# Substitutions in a minibinder against pectate lyase

The target was pectate lyase from Pleosporales.

Target sequence: MKFSQIQLAALVASIASAQTLNIPTRVGEITSLPSPSTITGSEDYGNKEFDRGQPCDSDEDTGSDNAVFVLEDGASLSNVIIGADALEGVHCLGACTLTNVWFRDVCEDAISVLGTGDATIIGGGAQEAKDKVVQHNGAGTVTIKDFTVVNAGKLYRSCGDCTNNESKSPRKVIVENIRAFGMTSDLIGINSNFGDEATISGSCGETKNVCQEYKGVNKGSGSSSKVDTKTSCKGAQGTLETLPACGADDELPEPEVPSGTASEAVPSASATPTDTEVPEETTTPTPTEAEEAPEETEVEEEGEEEEAPITTAAPAPSTLLTLTKTSEASTPTEGSSGGSVARWGQCGGQGYTGPTACAAGECTVQNPFYSQCL

Starting binder sequence: NIEEGYEMAEALHRQQIAELQQQLAEEEARNGPKSARAIELIEDLRGVRRALRRVEMMLAALRGDDDRNNR

Predicted starting complex, target first:
């Protein structure tokens, strides 16, 4: 294994060992989608993993066509892993519900709440989000509960400079029982001048400022700017400078096991957006046919009978598996002890507090503040 | 100072990415995209890109004025 673990930039954020997100074991092979999958109802993918086959390139774009899933108003998505080779993650075009959705390596933003309506995010987690886990551009309330974030910029930002931003406000966020580690910016950002509110409770981790208020702007009117008030930062934790440490040395929660056998939904959920590469010049539609009279046929065959096998086995008791740990799905860089740094990762420098032993290569000083495993 | 140290690291990682991309293109042209070496180079690129992203996040934190936070 030669890729780096999260040694973090968040400087002293991590303790001596790096934190990683406990993503459930993927079921089956990763599916690389050729275009976003649109969800119109409720989909449960049983912890299958999907991406777009597009590695996060540092000089890439952020177009909306790069999402893995696009949820229409009222849609829900559960028990799914968004893989590392995707530039965007989940886009909600209106109200949406995400339950146990995991983001293995977020390039820019994990979840974009774009339309009007309330979004609910319960369980799951995200890691390595360069900017934000949740970008909230539309009107409504976002609830984030039982979620874990590792090595990201912000957990949530109410859009600071969206088009017609004031008319899409106020926005609200409710944050409850989350865990956050390796955060490099304020955990939550809201535009208090537009009436936004944040309510934070029951959460822990290693964070920077918890709730940051901003003066938001409409697109074209300059940049949003931080303000020093905390009057819109509510809840038991809204005015804290940092979240309290999680108990027991910041242990990450174990992922939930998906229930039942989700039968593979025959791609009824989203049409295959497939046959579009065909050059589409239809030459000539020939409206040849004779129309037929409508046909209605009534068949009245009524044989009703019901037979209920009485002894249906009760639901299997899925006792917690004897081994409740999803084992090492991906062997982290063997950070079994002492922590170690994958090749290419930071292993030293003044102010660095992460692991210093390289799993591959040697810790090479590049400058007084940065050493790299080469 | 520390910000300059991370700026130098950013430039270093961009150079490493460019070198690995060139090696990968040469390997793919010679032996196809599924060779063992091509797979290793893809994994190396993933590792350096993650390192670069972490350096970029550190620079944003050190500067306190992260333009991405304004959006």
């Amino acid at each position: 294994m030669k890729f780096s673990q999260i040694q973090l930039a968040a400087l002293v954020a991590s303790i001596a060992s790096a934190q990683t997100l406990n993503i459930p074991t993927r079921v089956g092979e990763i599916t690389s989608l050729p275009s976003p999958s649109t969800i119109t109802g409720s989909e449960d993918y049983g912890n299958k993993e999907f991406d777009r086959g597009q590695p996060c390139d540092s000089d890439e774009d952020t177009g909306s066509d790069n999402a893995v899933f696009v949820l229409e108003d009222g849609a829900s998505l559960s028990n799914v892993i968004i893989g590392a080779d995707a530039l965007e993650g989940v886009h909600c075009l209106g109200a949406c519900t995400l339950t146990n959705v995991w983001f293995r390596d977020v390039c820019e933003d994990a979840i974009s709440v774009l339309g009007t309506g309330d979004a609910t995010i319960i369980g799951g987690g995200a890691q390595e989000a360069k900017d934000k886990v949740v970008q909230h551009n539309g009107a409504g309330t976002v609830t984030i509960k039982d979620f874990t974030v590792v090595n990201a910029g912000k957990l949530y930002r109410s859009c600071g400079d969206c088009t017609n931003n004031e008319s899409k406000s106020p926005r609200k966020v409710i944050v409850e029982n989350i865990r956050a580690f390796g955060m490099t910016s304020d955990l939550i950002g809201i535009n208090s001048n537009f009436g936004d509110e944040a309510t934070i409770s029951g959460s822990c981790g290693e964070t920077k400022n918890v709730c940051q208020e901003y003066k938001g702007v409409n697109k074209g009117s300059g940049s949003s700017s931080k303000v020093d008030t905390k009057t819109s930062c509510k809840g038991a934790q809204g005015t804290l400078e940092t979240l309290p440490a999680c108990g027991a040395d910041d242990e990450l929660p174990e992922p939930e096991v998906p229930s039942g056998t989700a039968s593979e939904a025959v791609p009824s959920a989203s049409a295959t957006p497939t046959d579009t590469e065909v050059p589409e010049e239809t030459t000539t539609p020939t409206p040849t046919e004779a129309e037929e009279a409508p046909e209605e046929t009534e068949v009245e065959e009524e044989g009703e009978e019901e037979e209920a096998p009485i002894t249906t086995a009760a639901p299997a008791p899925s006792t917690l598996l004897t081994l409740t740990k999803t084992s090492e799905a991906s062997t982290p860089t063997e950070g079994s002890s002492g922590g170690s740094v994958a090749r290419w990762g930071q292993c030293g420098g003044q102010g660095y507090t992460g692991p210093t032993a390289c799993a591959a290569g040697e810790c090479t000083v590049q400058n007084p503040f940065y050493s790299q495993c080469l | 100072n520390i910000e300059e140290g991370y700026e130098m690291a950013e430039a270093l990682h961009r150079q490493q990415i460019a070198e690995l991309q060139q090696q990968l293109a040469e390997e793919e042209a010679r032996n196809g995209p599924k060779s063992a070496r091509a797979i290793e180079l893809i994994e190396d690129l993933r590792g350096v890109r993650r390192a670069l992203r972490r350096v970029e996040m550190m620079l944003a934190a050190l500067r306190g004025d992260d333009d991405r936070n304004n959006r």

All structures and binding outcomes described here were predicted by computation, and none was measured in an assay.

## Variant 1: R50N

The substitution R50N, in the binder's second helix, improved predicted binding. Arg50 had formed a salt bridge with target Asp105, whereas the shorter, neutral asparagine hydrogen-bonded to it and lay against target Glu128. The binder shifted, gaining contacts with target Ala84 and Tyr214 while its Arg68 stopped packing against target Lys130. The benefit may therefore have come from fit more than from charge. This variant became the template.

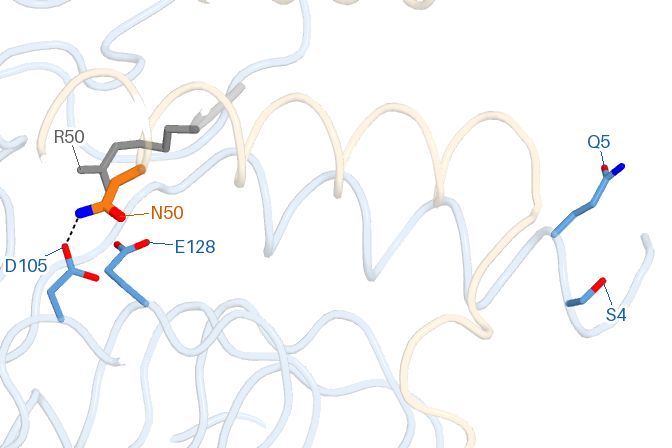
R50N near Asp105 and Glu128, with the old side chain in gray, the new one in orange and target residues in blue. Dashes in these pictures mark polar contacts in a single prediction; the text goes by what most predictions agree on, which may be fewer bonds.

## Variant 2: Q15N, V55F and R71K

Combining Q15N, V55F and R71K gave a design that ranked far lower than the template. Position 15, in the first helix, had little contact before or after. Phe55 met target Tyr370 as valine had, and the terminal Lys71 exchanged hydrogen bonds to target Gly160 and Ser223 for one to Gln135. Binder Tyr6 lost its hold on target Gln346 and Tyr370 and met Phe369 instead. The bulky phenylalanine may have displaced it, although no substitution was tested alone.

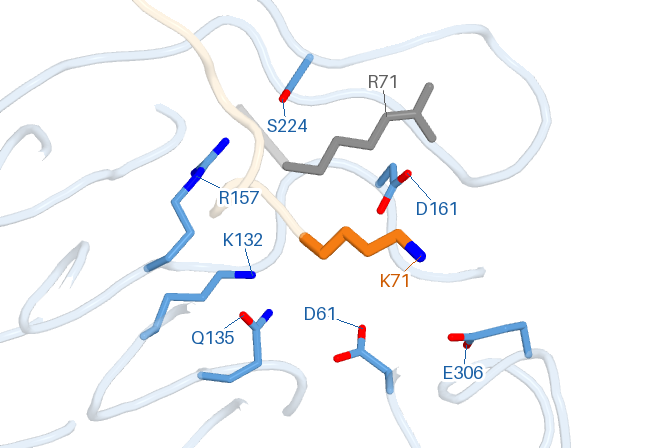
R71K with target Gln135, Arg157, Asp161 and Ser224.

## Variant 3: M58V, A61D and D66W

Together, M58V, A61D and D66W left predicted binding unchanged. Asp61, late in the second helix, gained a salt bridge with target Lys208, while Val58 and the tail residue Trp66 made no firm contact. Packing against target Ala84, Glu128 and Lys154 was lost elsewhere, possibly offsetting the new ion pair. The template was retained.

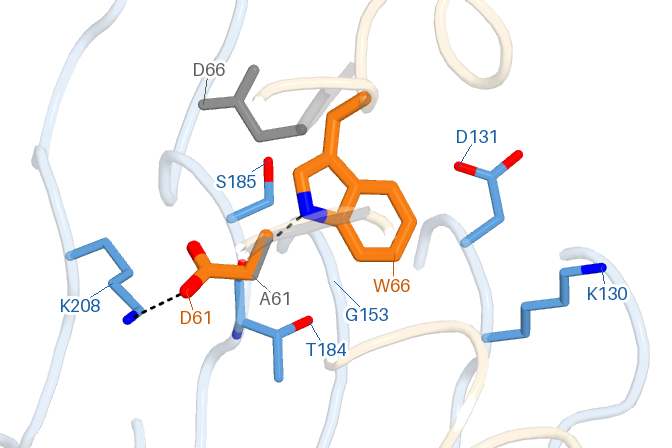
D66W and A61D near target Thr184, Ser185 and Lys208, with the old binder superimposed on the new pose.

## Variant 4: I2L

At the start of the first helix, I2L was predicted to be neutral. Leucine preserved the hydrophobic contact of isoleucine with target Phe369 and also reached target Ala9. The second helix gained packing against target Ala9, Val12 and Ala13, but these additions brought no evident advantage, and the template stayed the same.

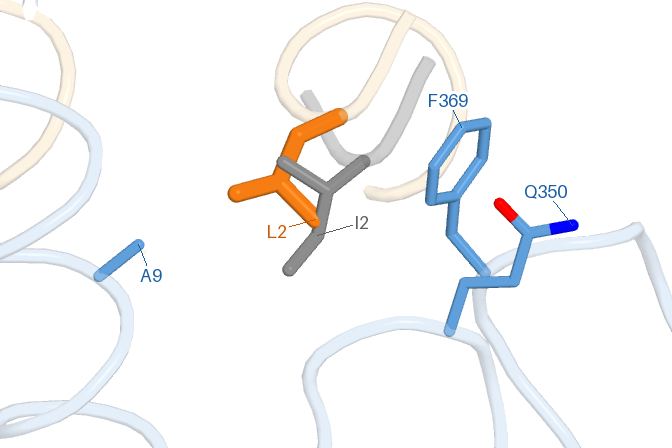
I2L beside target Ala9, Gln350 and Phe369.

## Variant 5: I2K

The charged replacement I2K ranked about level with the template and was not adopted. Lysine still rested against target Phe369, presumably because its methylene groups could cover the ring as an aliphatic residue would.

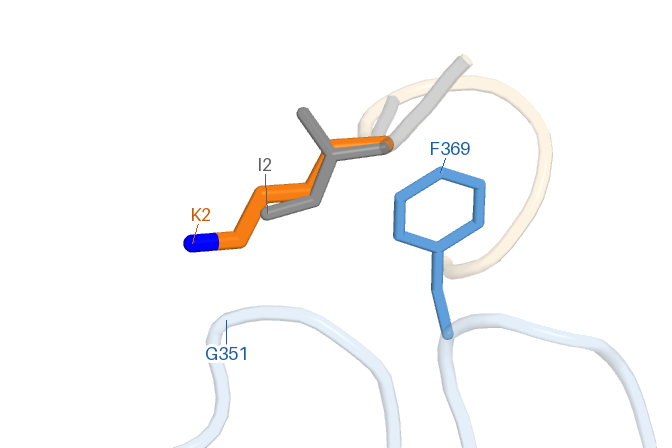
I2K near target Gly351 and Phe369, with the old binder overlaid on the new pose.

## Variant 6: M57E

Predicted binding was unchanged by M57E, in the second helix. Methionine had packed against target Thr184, whereas glutamate found no stable partner, and binder Arg46 lost its salt bridge with target Asp85. The contacts did not explain why these losses were tolerated. The template kept Met57.

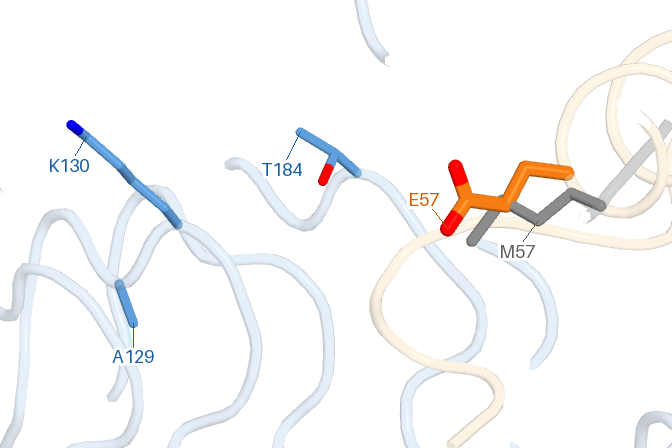
M57E with target Ala129, Lys130 and Thr184.

## Variant 7: M58R

One residue further along, M58R made no appreciable difference to the ranking and was set aside. Met58 had only grazed target Ile15, and arginine made no lasting contact, consistent with a position at the margin of the interface.

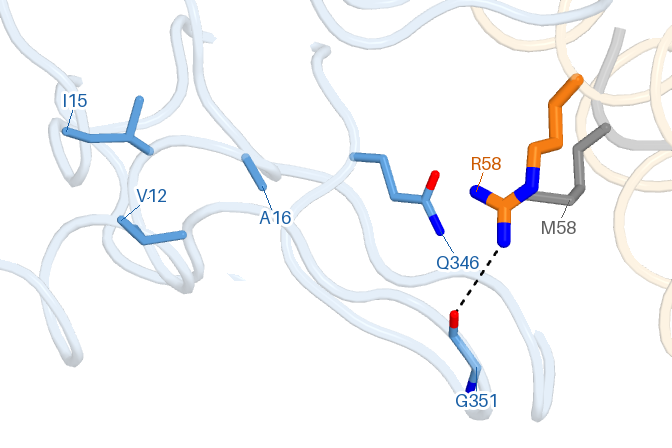
M58R near target Val12, Ile15 and Ala16.

## Variant 8: E19Q, Q21E and M58I

The set E19Q, Q21E and M58I was predicted to be neutral. Positions 19 and 21, in the first helix, did not engage the target in either form, so moving a negative charge between them probably mattered little. Ile58 packed more closely against target Ile15 than methionine had, without evident benefit. None of the three was carried forward.

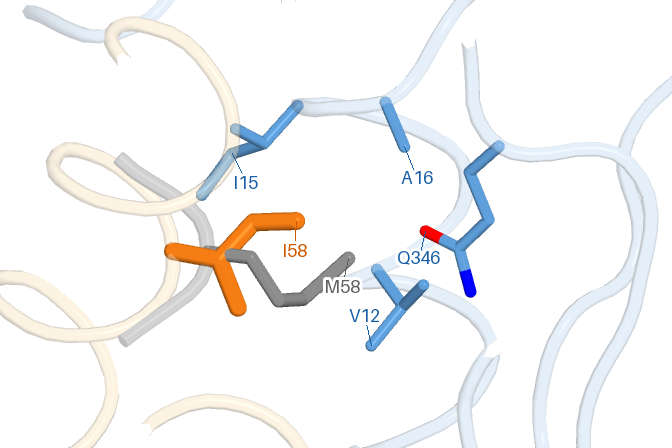
M58I with target Val12, Ile15 and Ala16.

## Variant 9: R71Q

With R71Q at the C-terminus, the design was about as likely to bind as the template, by the model. Glutamine kept the main-chain hydrogen bond to target Gly160, replaced the bond to Ser223 with bonds to Ser224, and lay against target Asp161 and both serines. One polar arrangement apparently served as well as the other, and Arg71 remained.

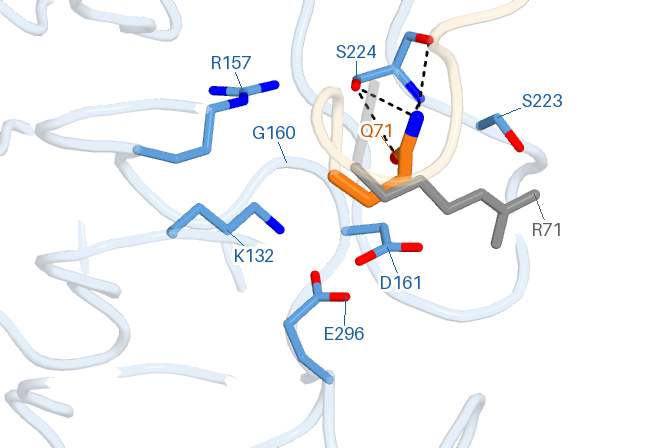
R71Q among target Gly160, Asp161, Ser223 and Ser224.

## Variant 10: I2L, D44L and D67Y

Introducing I2L, D44L and D67Y was predicted to impair binding severely. Leu2 maintained the contact with target Phe369. In the second helix, Asp44 had both packed against and hydrogen-bonded to target Trp344; leucine kept the packing but could bond only through its backbone. In the tail, Tyr67 gave up the aspartate's salt bridge with target Lys226, and contacts with target Gln372, Glu128 and Arg157 were lost elsewhere. Since I2L alone had been neutral, removing one or both aspartates was the likelier cause. The variant was discarded.

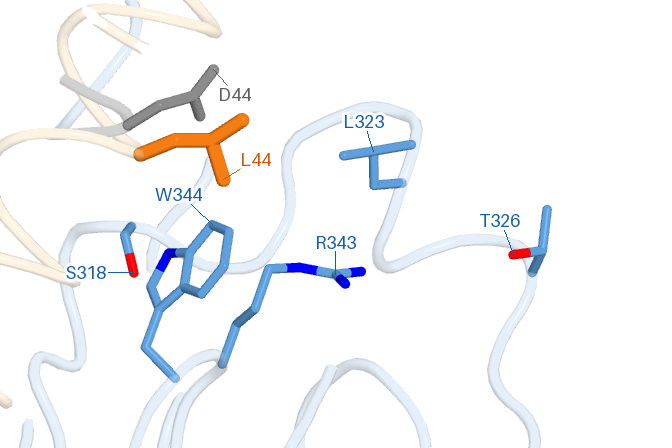
D44L beside target Arg343 and Trp344.

## Variant 11: E40D

Shortening a second-helix side chain through E40D left predicted binding essentially unchanged. Neither acid contacted the target steadily. Binder Arg49 gained a hydrogen bond to the backbone of target Cys56, while binder Arg53 lost its packing against target Glu128. The template was kept.

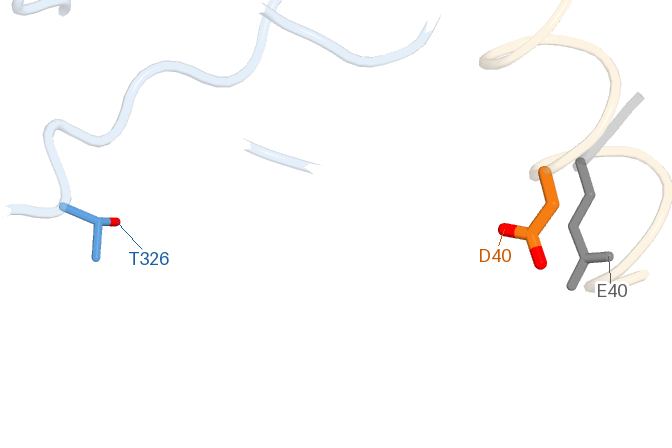
E40D with target Thr326.

## Variant 12: D44P

D44P made the design far less likely to bind, by the model, and was rejected. The binder could no longer be placed reliably on the target, so no new contacts could be assigned. Proline lacks the carboxylate of Asp44, which had bonded to target Trp344, and also lacks the amide hydrogen that a regular helix needs. Either deficiency could have contributed.

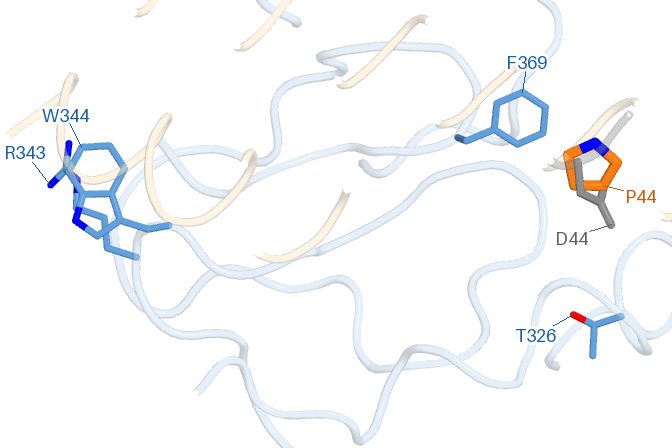
D44P with target Arg343, Trp344 and Phe369.

## Variant 13: A51Y

In the middle of the second helix, A51Y was predicted to be deleterious. Alanine had sat against target Trp344. Tyrosine touched both Trp344 and the adjacent Gly345, but the binder moved and its Asp44 lost the hydrogen bond to that tryptophan. The large ring probably crowded a site better suited to a methyl group, and Ala51 was retained.

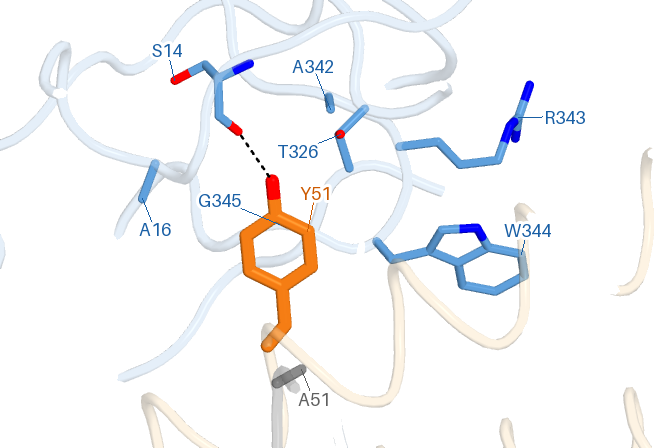
A51Y near target Arg343, Trp344 and Gly345.

## Variant 14: I2L, N50R and M57R

The variant carrying I2L, N50R and M57R ranked higher than the template. Leu2 stayed against target Phe369. Arg50 restored the original salt bridge with target Asp105 while keeping the Glu128 packing seen with asparagine. Where Met57 had contacted only target Thr184, Arg57 also lay along Lys130 and Ala152 and hydrogen-bonded to the backbone of Ala129, as suits a long side chain tipped with donors. The tail rearranged, losing some contacts but bringing binder Asp67 to target Arg157 and Tyr214. The gain could not be assigned to a single substitution, and all three entered the new template.

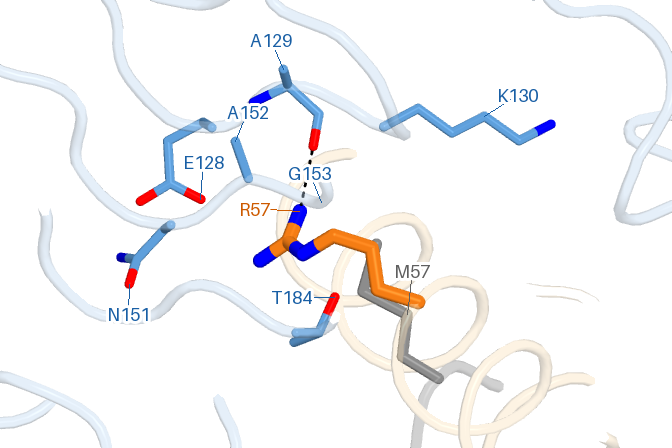
M57R among target Ala129, Lys130, Ala152 and Thr184.

## Variant 15: V55M

Against this new template, V55M was predicted to be neutral and was not kept. Methionine packed against target Tyr370 as valine had, and binder Arg54 gained contacts with target Gln346. A flexible side chain may have been easier to accommodate here than the rigid ring in variant 2.

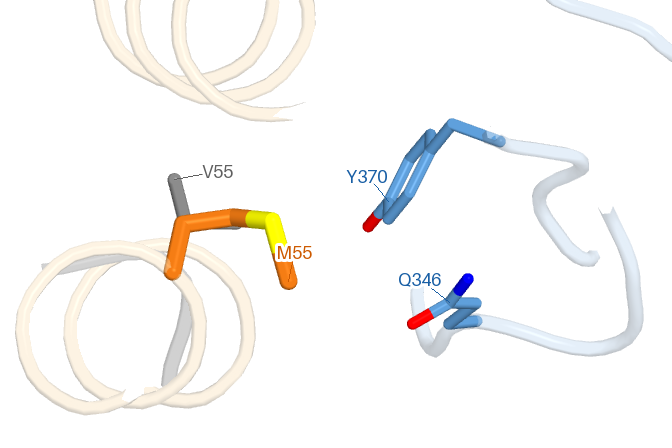
V55M beside target Gln346 and Tyr370.

## The final design and what the predictions favored

The best design was variant 14, which ranked far higher than the starting binder. Because position 50 had reverted to arginine, it differed from the start only by I2L and M57R.

Final binder sequence: NLEEGYEMAEALHRQQIAELQQQLAEEEARNGPKSARAIELIEDLRGVRRALRRVERMLAALRGDDDRNNR

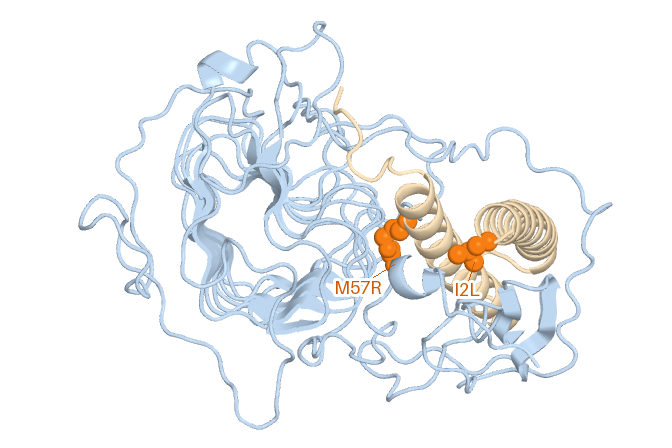
The final complex, with the target in pale blue, the binder in pale orange and side chains that differ from the start as orange spheres.

The predictions favored a binder that engaged two regions of the target. The first was aromatic: target Phe369 was covered by binder Leu2, Tyr370 by Tyr6, Ala9, His13 and Val55, and Trp344 by Gln16, Leu20, Asp44 and Val48. Here the model preferred a hydrogen-bonding aspartate at position 44 and a small residue at 51. It accepted valine or methionine at 55, and isoleucine, leucine or lysine at 2.

The second region was charged. Binder Arg46 paired with target Asp85, Arg50 and Arg53 with Asp105, and Glu56 with Lys130, while the tail's Asp66 and Asp67 met target Lys226, Lys154 and Arg157. Both improved designs had a polar residue at 50 that reached target Asp105 and Glu128, and the best had arginine at 57.

The predictions argued against proline at 44 and a bulky ring at 51. Less certainly, because they appeared only in combinations, Leu44, Phe55 and Tyr67 were also residues to avoid. Extra contacts at positions 58, 61 and 71 brought no predicted gain.